# Side-chain replacements in a minibinder against the YcgL domain protein Q91_2157

A binder at this site has to cover nonpolar side chains that lie among charged residues and exposed backbone groups, which are costly to bury without a polar partner. The target is the YcgL domain-containing protein Q91_2157 from Gammaproteobacteria, and the site spans several strands and an arginine-bearing loop. The binder is a helical miniprotein of 93 residues.

Target sequence: MSRVKEISCAIYKTAKRDGLYLYVKEQDDFSDVPVEVMQQFPVPEHVFDLELSAERSLAREDVLVVMKNLETQGFHLQMPPKNEDPIDTITLPDSLHG

Starting binder: SEEELNPEELRLFKRFIRRMKGVPGDFSSFKLAAENLETMTARELRRFFRHQVRRKKRKYGVSAREFKRYVRRVARGEMSPEAFRREMERRAQ

Predicted structure:
């Protein structure tokens, strides 16, 4: 029934890709994160910490999947939504920023 | 301390987060916070605020007191999220 009631996580973002977030179980502990994932997070920026449980919802992720990934592999990677492609990397030339 | 939020300041910070959710780049952490705001606890929000104060002080030279004033102005609609972003970028020079 309930194998893990609550799990803490720290969430990081990267300047390389808007909307890409990395969840780990402890702040600044990326030892379980594959090197190819860490290539997207050369300077990981801490966003906030959350206490996850089956009773808590996440906006874009299934909380149970996130908890399972943290428990089984030590990290979870949240991909940007398809409907919110990074505009500032593709469609906005520098001259339009002013 | 000035890094702590009383209940009214917490309400204003929540509104600030909602208004900031569309601001790209260095402020995109507010997008994730806004998306999860309905389920974030007061403890989580206060920790996020303290993190933001330290970050704004380090990157933009903005004191906790100054940051609270910006939060209040943006939350009340007296300052747009984009004007806040431009002001922070101006301070970073």
């Amino acid at each position: 029934m309930s194998r893990v009631k609550e799990i803490s996580c720290a969430i990081y973002k990267t300047a390389k890709r808007d909307g890409l977030y990395l969840y780990v179980k402890e702040q600044d502990d990326f030892s379980d994160v594959p090197v190819e994932v860490m290539q997207q997070f050369p300077v990981p920026e801490h966003v906030f910490d959350l206490e996850l449980s089956a009773e808590r919802s996440l906006a874009r992720e299934d909380v149970l999947v996130v908890m399972k990934n943290l428990e089984t592999q030590g990290f979870h990677l949240q991909m940007p939504p398809k409907n919110e492609d990074p505009i500032d990397t593709i469609t906005l030339p520098d001259s339009l920023h002013g | 301390s000035e890094e702590e939020l009383n209940p009214e300041e917490l309400r204003l910070f929540k509104r600030f987060i909602r208004r900031m959710k569309g601001v790209p780049g260095d402020f995109s952490s507010f997008k994730l916070a806004a998306e999860n705001l309905e389920t974030m606890t007061a403890r989580e929000l206060r920790r996020f605020f303290r993190h933001q104060v330290r970050r704004k002080k380090r990157k933009y030279g903005v004191s906790a007191r100054e940051f609270k004033r910006y939060v209040r102005r943006v939350a009340r609609g007296e300052m747009s999220p984009e004007a806040f972003r431009r002001e922070m970028e101006r301070r970073a020079q």

In the starting design, binder helix 2 lies against target I11, Y21 and F48, while helix 3 follows the target strand from E45 to E51. The connecting loop meets target R56 and S57. All structures and outcomes here are computational predictions, untested by experiment.

Each variant is made from, and compared with, the baseline, meaning the best design so far. Residues belong to the binder unless marked as the target's.

## H to S at position 51

Replacing H with S at position 51, in helix 3, gives a variant that ranks far better and becomes the baseline. H51 rests against target H46 and hydrogen-bonds to its backbone, whereas S51 only grazes target V47. Binder S29 also loses contact with target K13. The contacts alone do not explain the gain, although a small side chain may let the helix settle more comfortably against the strand.

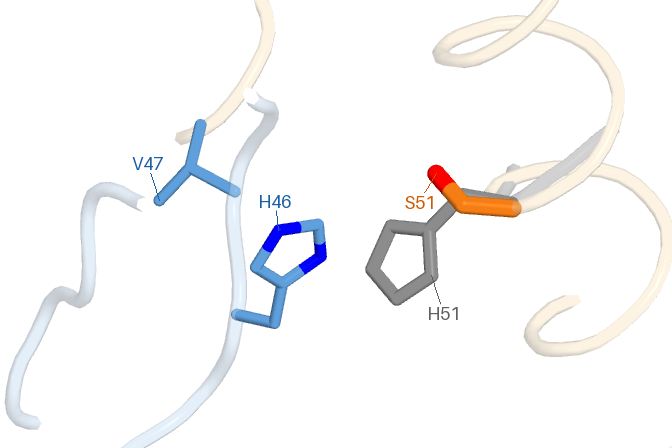
H to S at position 51, with the old side chain in gray, the new one in orange, and target H46 and V47 in blue. In every panel, a dashed line is a polar contact in that particular model; the text follows the consensus of the predictions, so the two can differ.

## R to K at position 47 and F to M at position 48

Together, R to K at position 47 and F to M at position 48 score above the baseline, and both are carried forward. In helix 3, K47 preserves the salt bridge to target D49 and also lies against that residue. M48 keeps contact with target F48 but gives up target V47, and binder R55 loses its salt bridge to target E45. Flexible methionine may fit the target ring more easily than phenylalanine does, but neither replacement is tested alone.

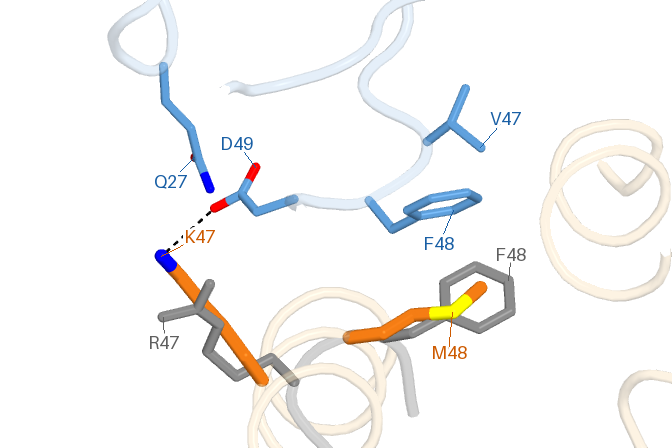
R to K at position 47 and F to M at position 48, beside target V47, F48 and D49.

## S to Q at position 29

S to Q at position 29, in helix 2, is predicted to be neutral and is not kept. The longer side chain still touches target V47 and now reaches target K13, while binder R55 regains its salt bridge to target E45. The added contacts may only repay the cost of ordering a flexible glutamine.

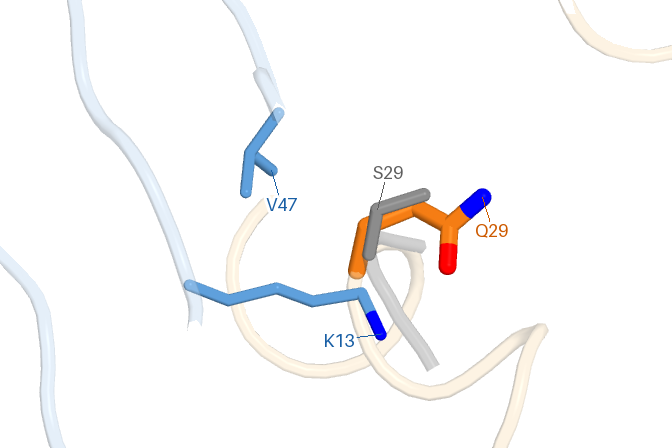
S to Q at position 29, with target K13 and V47.

## E to D at position 2

With E to D at position 2, the design ranks about the same, so the baseline stands. Neither residue has a lasting target contact from this N-terminal loop, and the shorter side chain retains the negative charge.

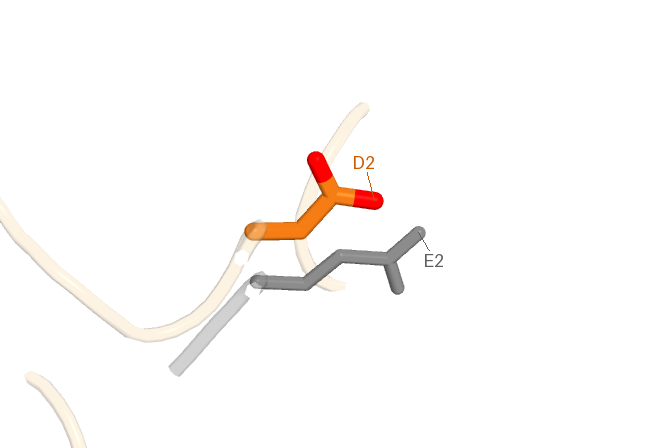
E to D at position 2, with no target residue near enough to draw.

## S to Q at position 29 and K to L at position 56

Combining S to Q at position 29 with K to L at position 56 underperforms in silico, and the pair is dropped. Q29 again touches target K13 and V47, while position 56, in helix 3, stays off the target. Hydrogen bonds appear from the G25 backbone to target K13 and from Q52 to the target V47 backbone. However, K47 loses its hold on target D49, and R55 approaches the like-charged target K13. Since Q29 alone is neutral, L56 or the combination is the likely cause, perhaps through a shift of helix 3.

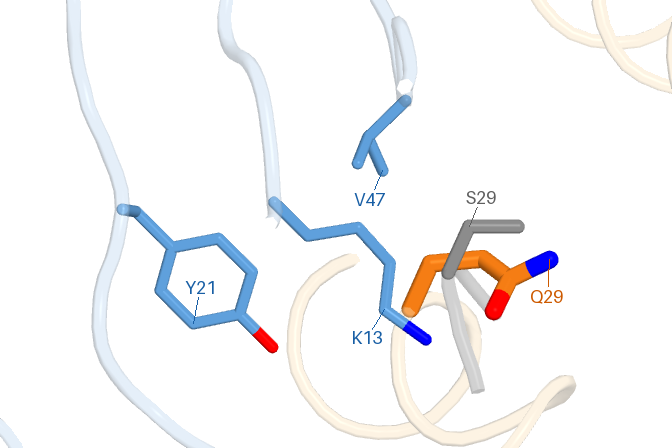
S to Q at position 29, with target K13, Y21 and V47.

## S to T at position 29, E to F at position 35 and T to F at position 39

The variant with S to T at position 29, E to F at position 35 and T to F at position 39 scores far below the baseline and is discarded. T29 only skims the target. In helix 2, F35 exchanges a salt bridge with target R60 for packing against target R60 and E84. In the loop, F39 keeps its backbone hydrogen bond to target R56 and covers target S57 to A59, but loses the hydrogen bond to the target S57 backbone. Aromatic surface may be a poor substitute for polar pairing here.

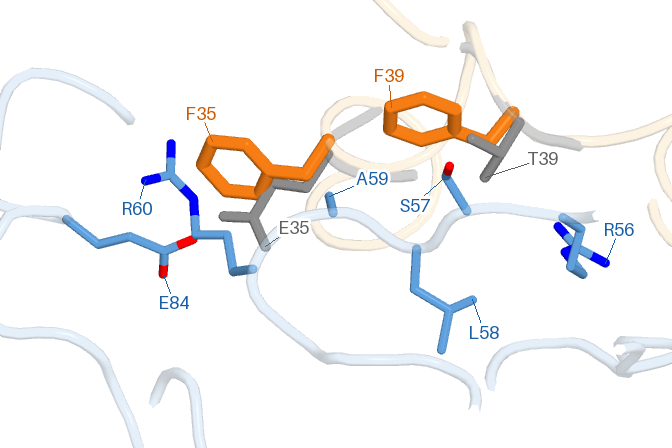
E to F at position 35 and T to F at position 39 near target R56 to R60 and E84, with the old binder laid onto the new pose.

## N to S at position 6, F to W at position 13 and Q to E at position 52

N to S at position 6, F to W at position 13 and Q to E at position 52 are jointly predicted to be beneficial, and all enter the baseline. Position 6, in a loop, and position 13, in helix 1, make no persistent target contact. Position 52, in helix 3, brushes target V47 before and after. The contacts leave the gain unexplained, though an effect on the binder's own fold or charge is possible.

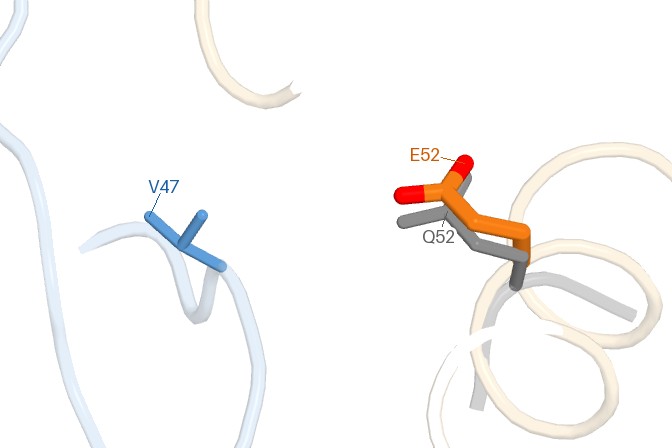
Q to E at position 52, next to target V47.

## S to Q at position 29 and F to Y at position 30

Pairing S to Q at position 29 with F to Y at position 30 leaves the ranking essentially unchanged, and neither is retained. Q29 hydrogen-bonds to target K13 and stays against target V47, while neither ring at position 30 engages the target. The D26 backbone also bonds to target K13. R55 gains a salt bridge to target E45 but nears target K13, so attraction and repulsion may offset each other.

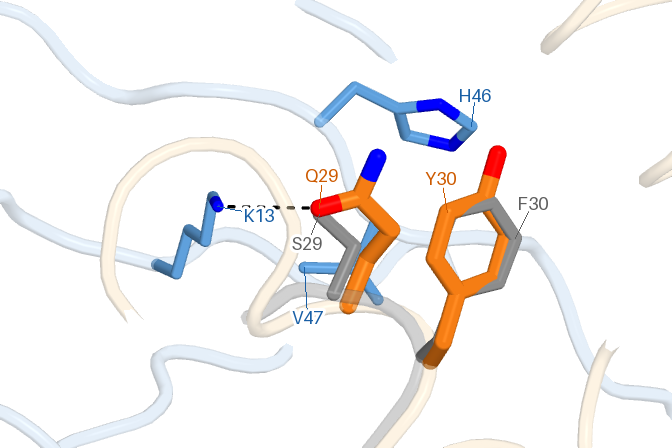
S to Q at position 29 and F to Y at position 30, with target K13, H46 and V47.

## S to E at position 29, E to Y at position 44 and S to F at position 51

A variant carrying S to E at position 29, E to Y at position 44 and S to F at position 51 ranks far worse and is set aside. E29 gains a salt bridge to target K13. In helix 3, Y44 lies along target D49 to E51 and hydrogen-bonds to target S8, but lacks the glutamate's salt bridge to target R56 and its bond to the target E51 backbone. F51 puts a ring back against target H46. Both the lost carboxylate and the restored bulk are plausible causes.

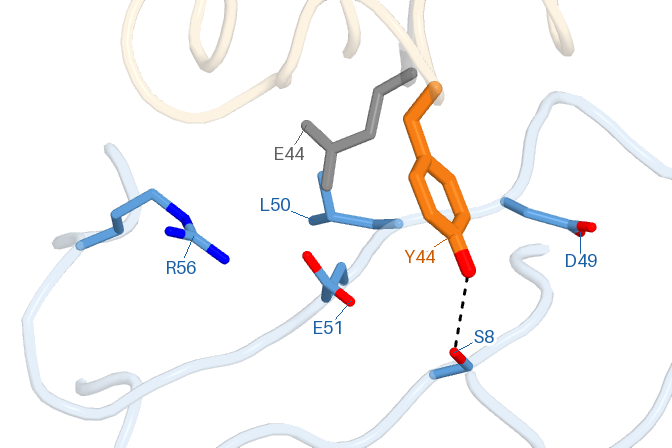
E to Y at position 44, among target S8, D49, L50, E51 and R56.

## S to M at position 28, E to Q at position 35 and E to W at position 44

S to M at position 28, E to Q at position 35 and E to W at position 44 are predicted to be strongly deleterious as a set, and are not adopted. In the baseline, S28 hydrogen-bonds to target K13, while E35 and E44 pair with target R60 and R56, respectively. The variant cannot be placed reliably on the target, so its contacts are unknown. Removing the charged partners of these arginines may leave the binder poorly anchored.

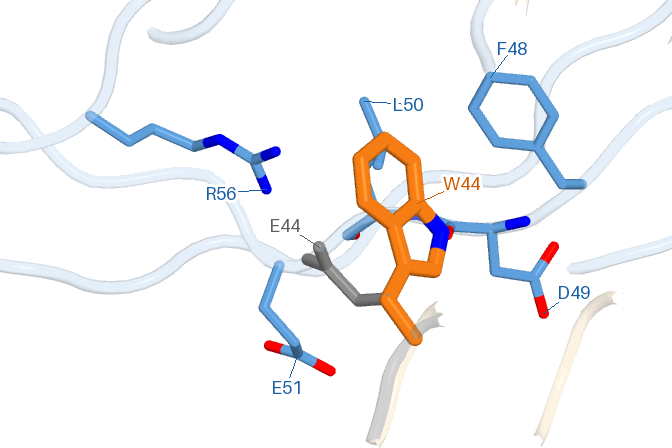
E to W at position 44 near target F48 to E51 and R56, with the variant laid onto the earlier design's pose.

## E to V at position 44

On its own, E to V at position 44 scores far below the baseline, so E44 stays. Valine touches target L50 and E51, but its side chain can neither pair with target R56 nor hydrogen-bond to the target E51 backbone. Nearby, T39 loses its backbone bond to target R56, and M40 leaves target L50. This isolated replacement suggests that the glutamate ties the target's strand and loop to the binder and steadies neighboring contacts.

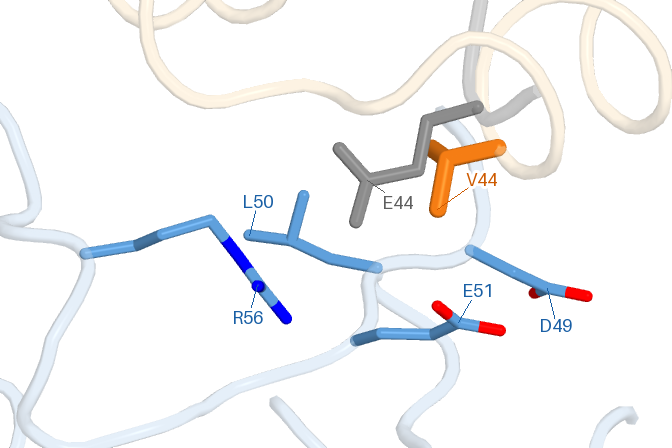
E to V at position 44, with target D49, L50, E51 and R56.

## S to E at position 29, M to L at position 88 and A to R at position 92

With S to E at position 29, M to L at position 88 and A to R at position 92, the design ranks worse and is not kept. E29 adds a salt bridge to target K13 while remaining against target V47. Positions 88 and 92, in helix 5, have no stable target contact in either form. The contacts do not account for the decline, and a new ion pair evidently does not guarantee a gain.

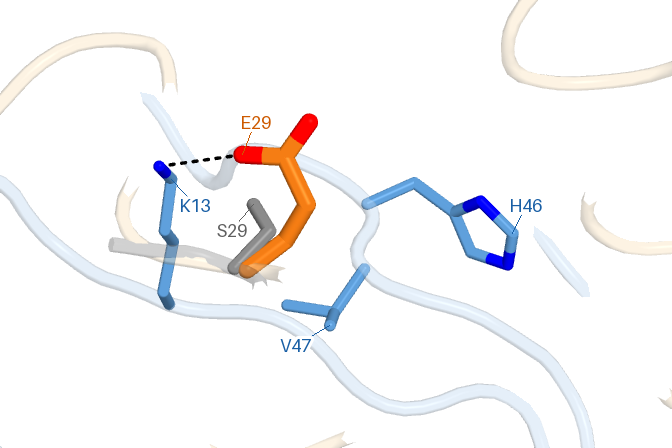
S to E at position 29, beside target K13, H46 and V47.

## G to D at position 25, S to W at position 29 and M to F at position 48

The combination of G to D at position 25, S to W at position 29 and M to F at position 48 underperforms in silico, leaving the baseline in place. D25 loses the glycine's backbone hydrogen bond to target K13, perhaps because aspartate restricts the loop's shape. W29 rests on target K13 instead of target V47. The restored phenylalanine meets target F48, as methionine does. The individual effects cannot be separated.

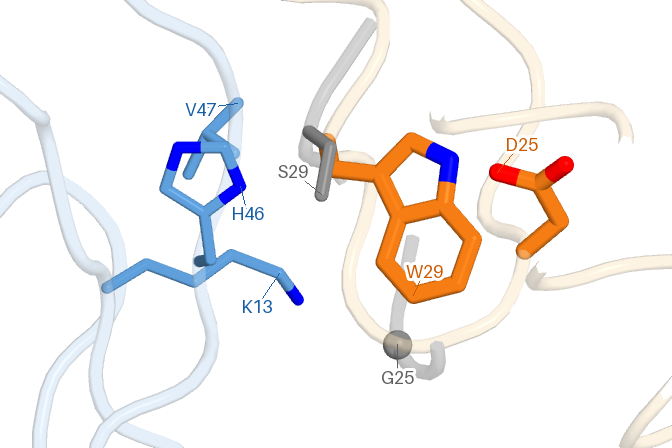
G to D at position 25 and S to W at position 29, with target K13, H46 and V47.

## K to H at position 31, L to F at position 32 and K to Y at position 47

K to H at position 31, L to F at position 32 and K to Y at position 47 together rank far worse and are discarded. H31 loses the salt bridge to target D18, and Y47 loses that to target D49. F32 keeps the leucine's contacts with target I11, Y21 and F48 and extends to target L50. Meanwhile, M40 loses target L50, and E44 loses its bond to the target E51 backbone. Lost charge pairing and crowding by the ring may both contribute.

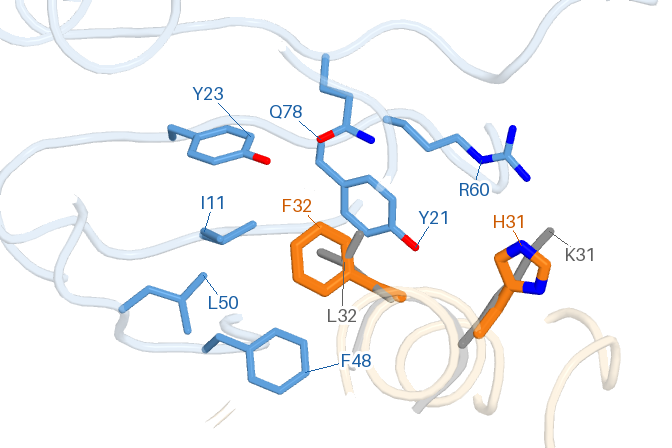
K to H at position 31 and L to F at position 32, with target residues including I11, Y21, F48 and L50.

## K to Q at position 31, L to F at position 32 and R to V at position 55

The variant with K to Q at position 31, L to F at position 32 and R to V at position 55 underperforms by a wide margin in silico and is dropped. Q31 no longer pairs with target D18, and V55 lacks the arginine's hydrogen bond to the target H46 backbone. F32 reaches further, to target Y23 and L50, but A33, M40 and K47 lose their packing against target F48, L50 and D49, respectively. The ring again seems to displace its neighbors, although both F32 variants also lack K31.

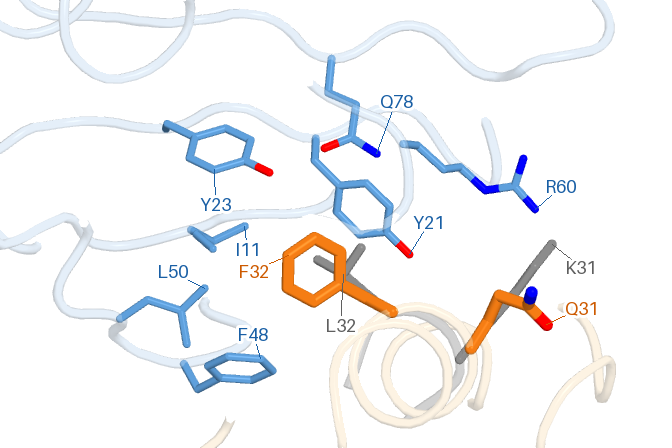
K to Q at position 31 and L to F at position 32, with target residues including I11, Y21, Y23, F48 and L50.

## S to T at position 29 and N to F at position 36

S to T at position 29 with N to F at position 36 scores far below the baseline and is not carried forward. T29 touches target V47 just as serine does. In helix 2, F36 trades a hydrogen bond to the target A59 backbone for nonpolar contact with target F48, L50 and L58. Leaving that backbone group without its partner may be costly, although the replacement is not tested alone.

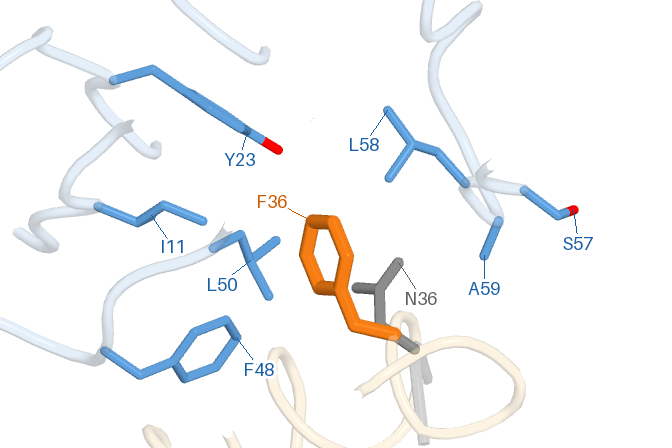
N to F at position 36, with target residues including F48, L50, L58 and A59.

## The resulting design and the preferences of the site

The best design overall is the variant that adds S6, W13 and E52 to the earlier S51, K47 and M48. It ranks far better than the start, and its interface is predicted with confidence.

Final binder: SEEELSPEELRLWKRFIRRMKGVPGDFSSFKLAAENLETMTARELRKMFRSEVRRKKRKYGVSAREFKRYVRRVARGEMSPEAFRREMERRAQ

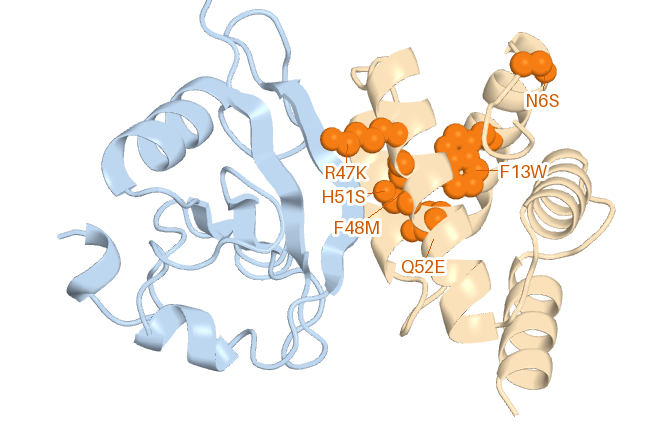
The final complex, with the target in pale blue, the binder in pale orange and the side chains that differ from the start as orange spheres.

The predictions favor a nonpolar center of modest bulk, in which L32, A33, M40 and M48 together cover target I11, Y21, F48 and L50. Around it they favor matched polar partners. The clearest case is E44, which links target R56 and the target E51 backbone. Evidence from combined replacements also supports an acid at position 35 for target R60, lysines at 31 and 47 for target D18 and D49, and compact hydrogen-bonding side chains at 36 and 39 for the backbone of the target loop. At position 51, small serine is strongly preferred to histidine, and no variant that enlarges S29 improves on its baseline.

The predictions argue against removing the carboxylate at position 44 and, less directly, against aromatic rings at positions 32, 35, 36, 39, 47 and 51. At this site, variants that gain nonpolar contact at the expense of the surrounding salt bridges and backbone hydrogen bonds repeatedly rank worse.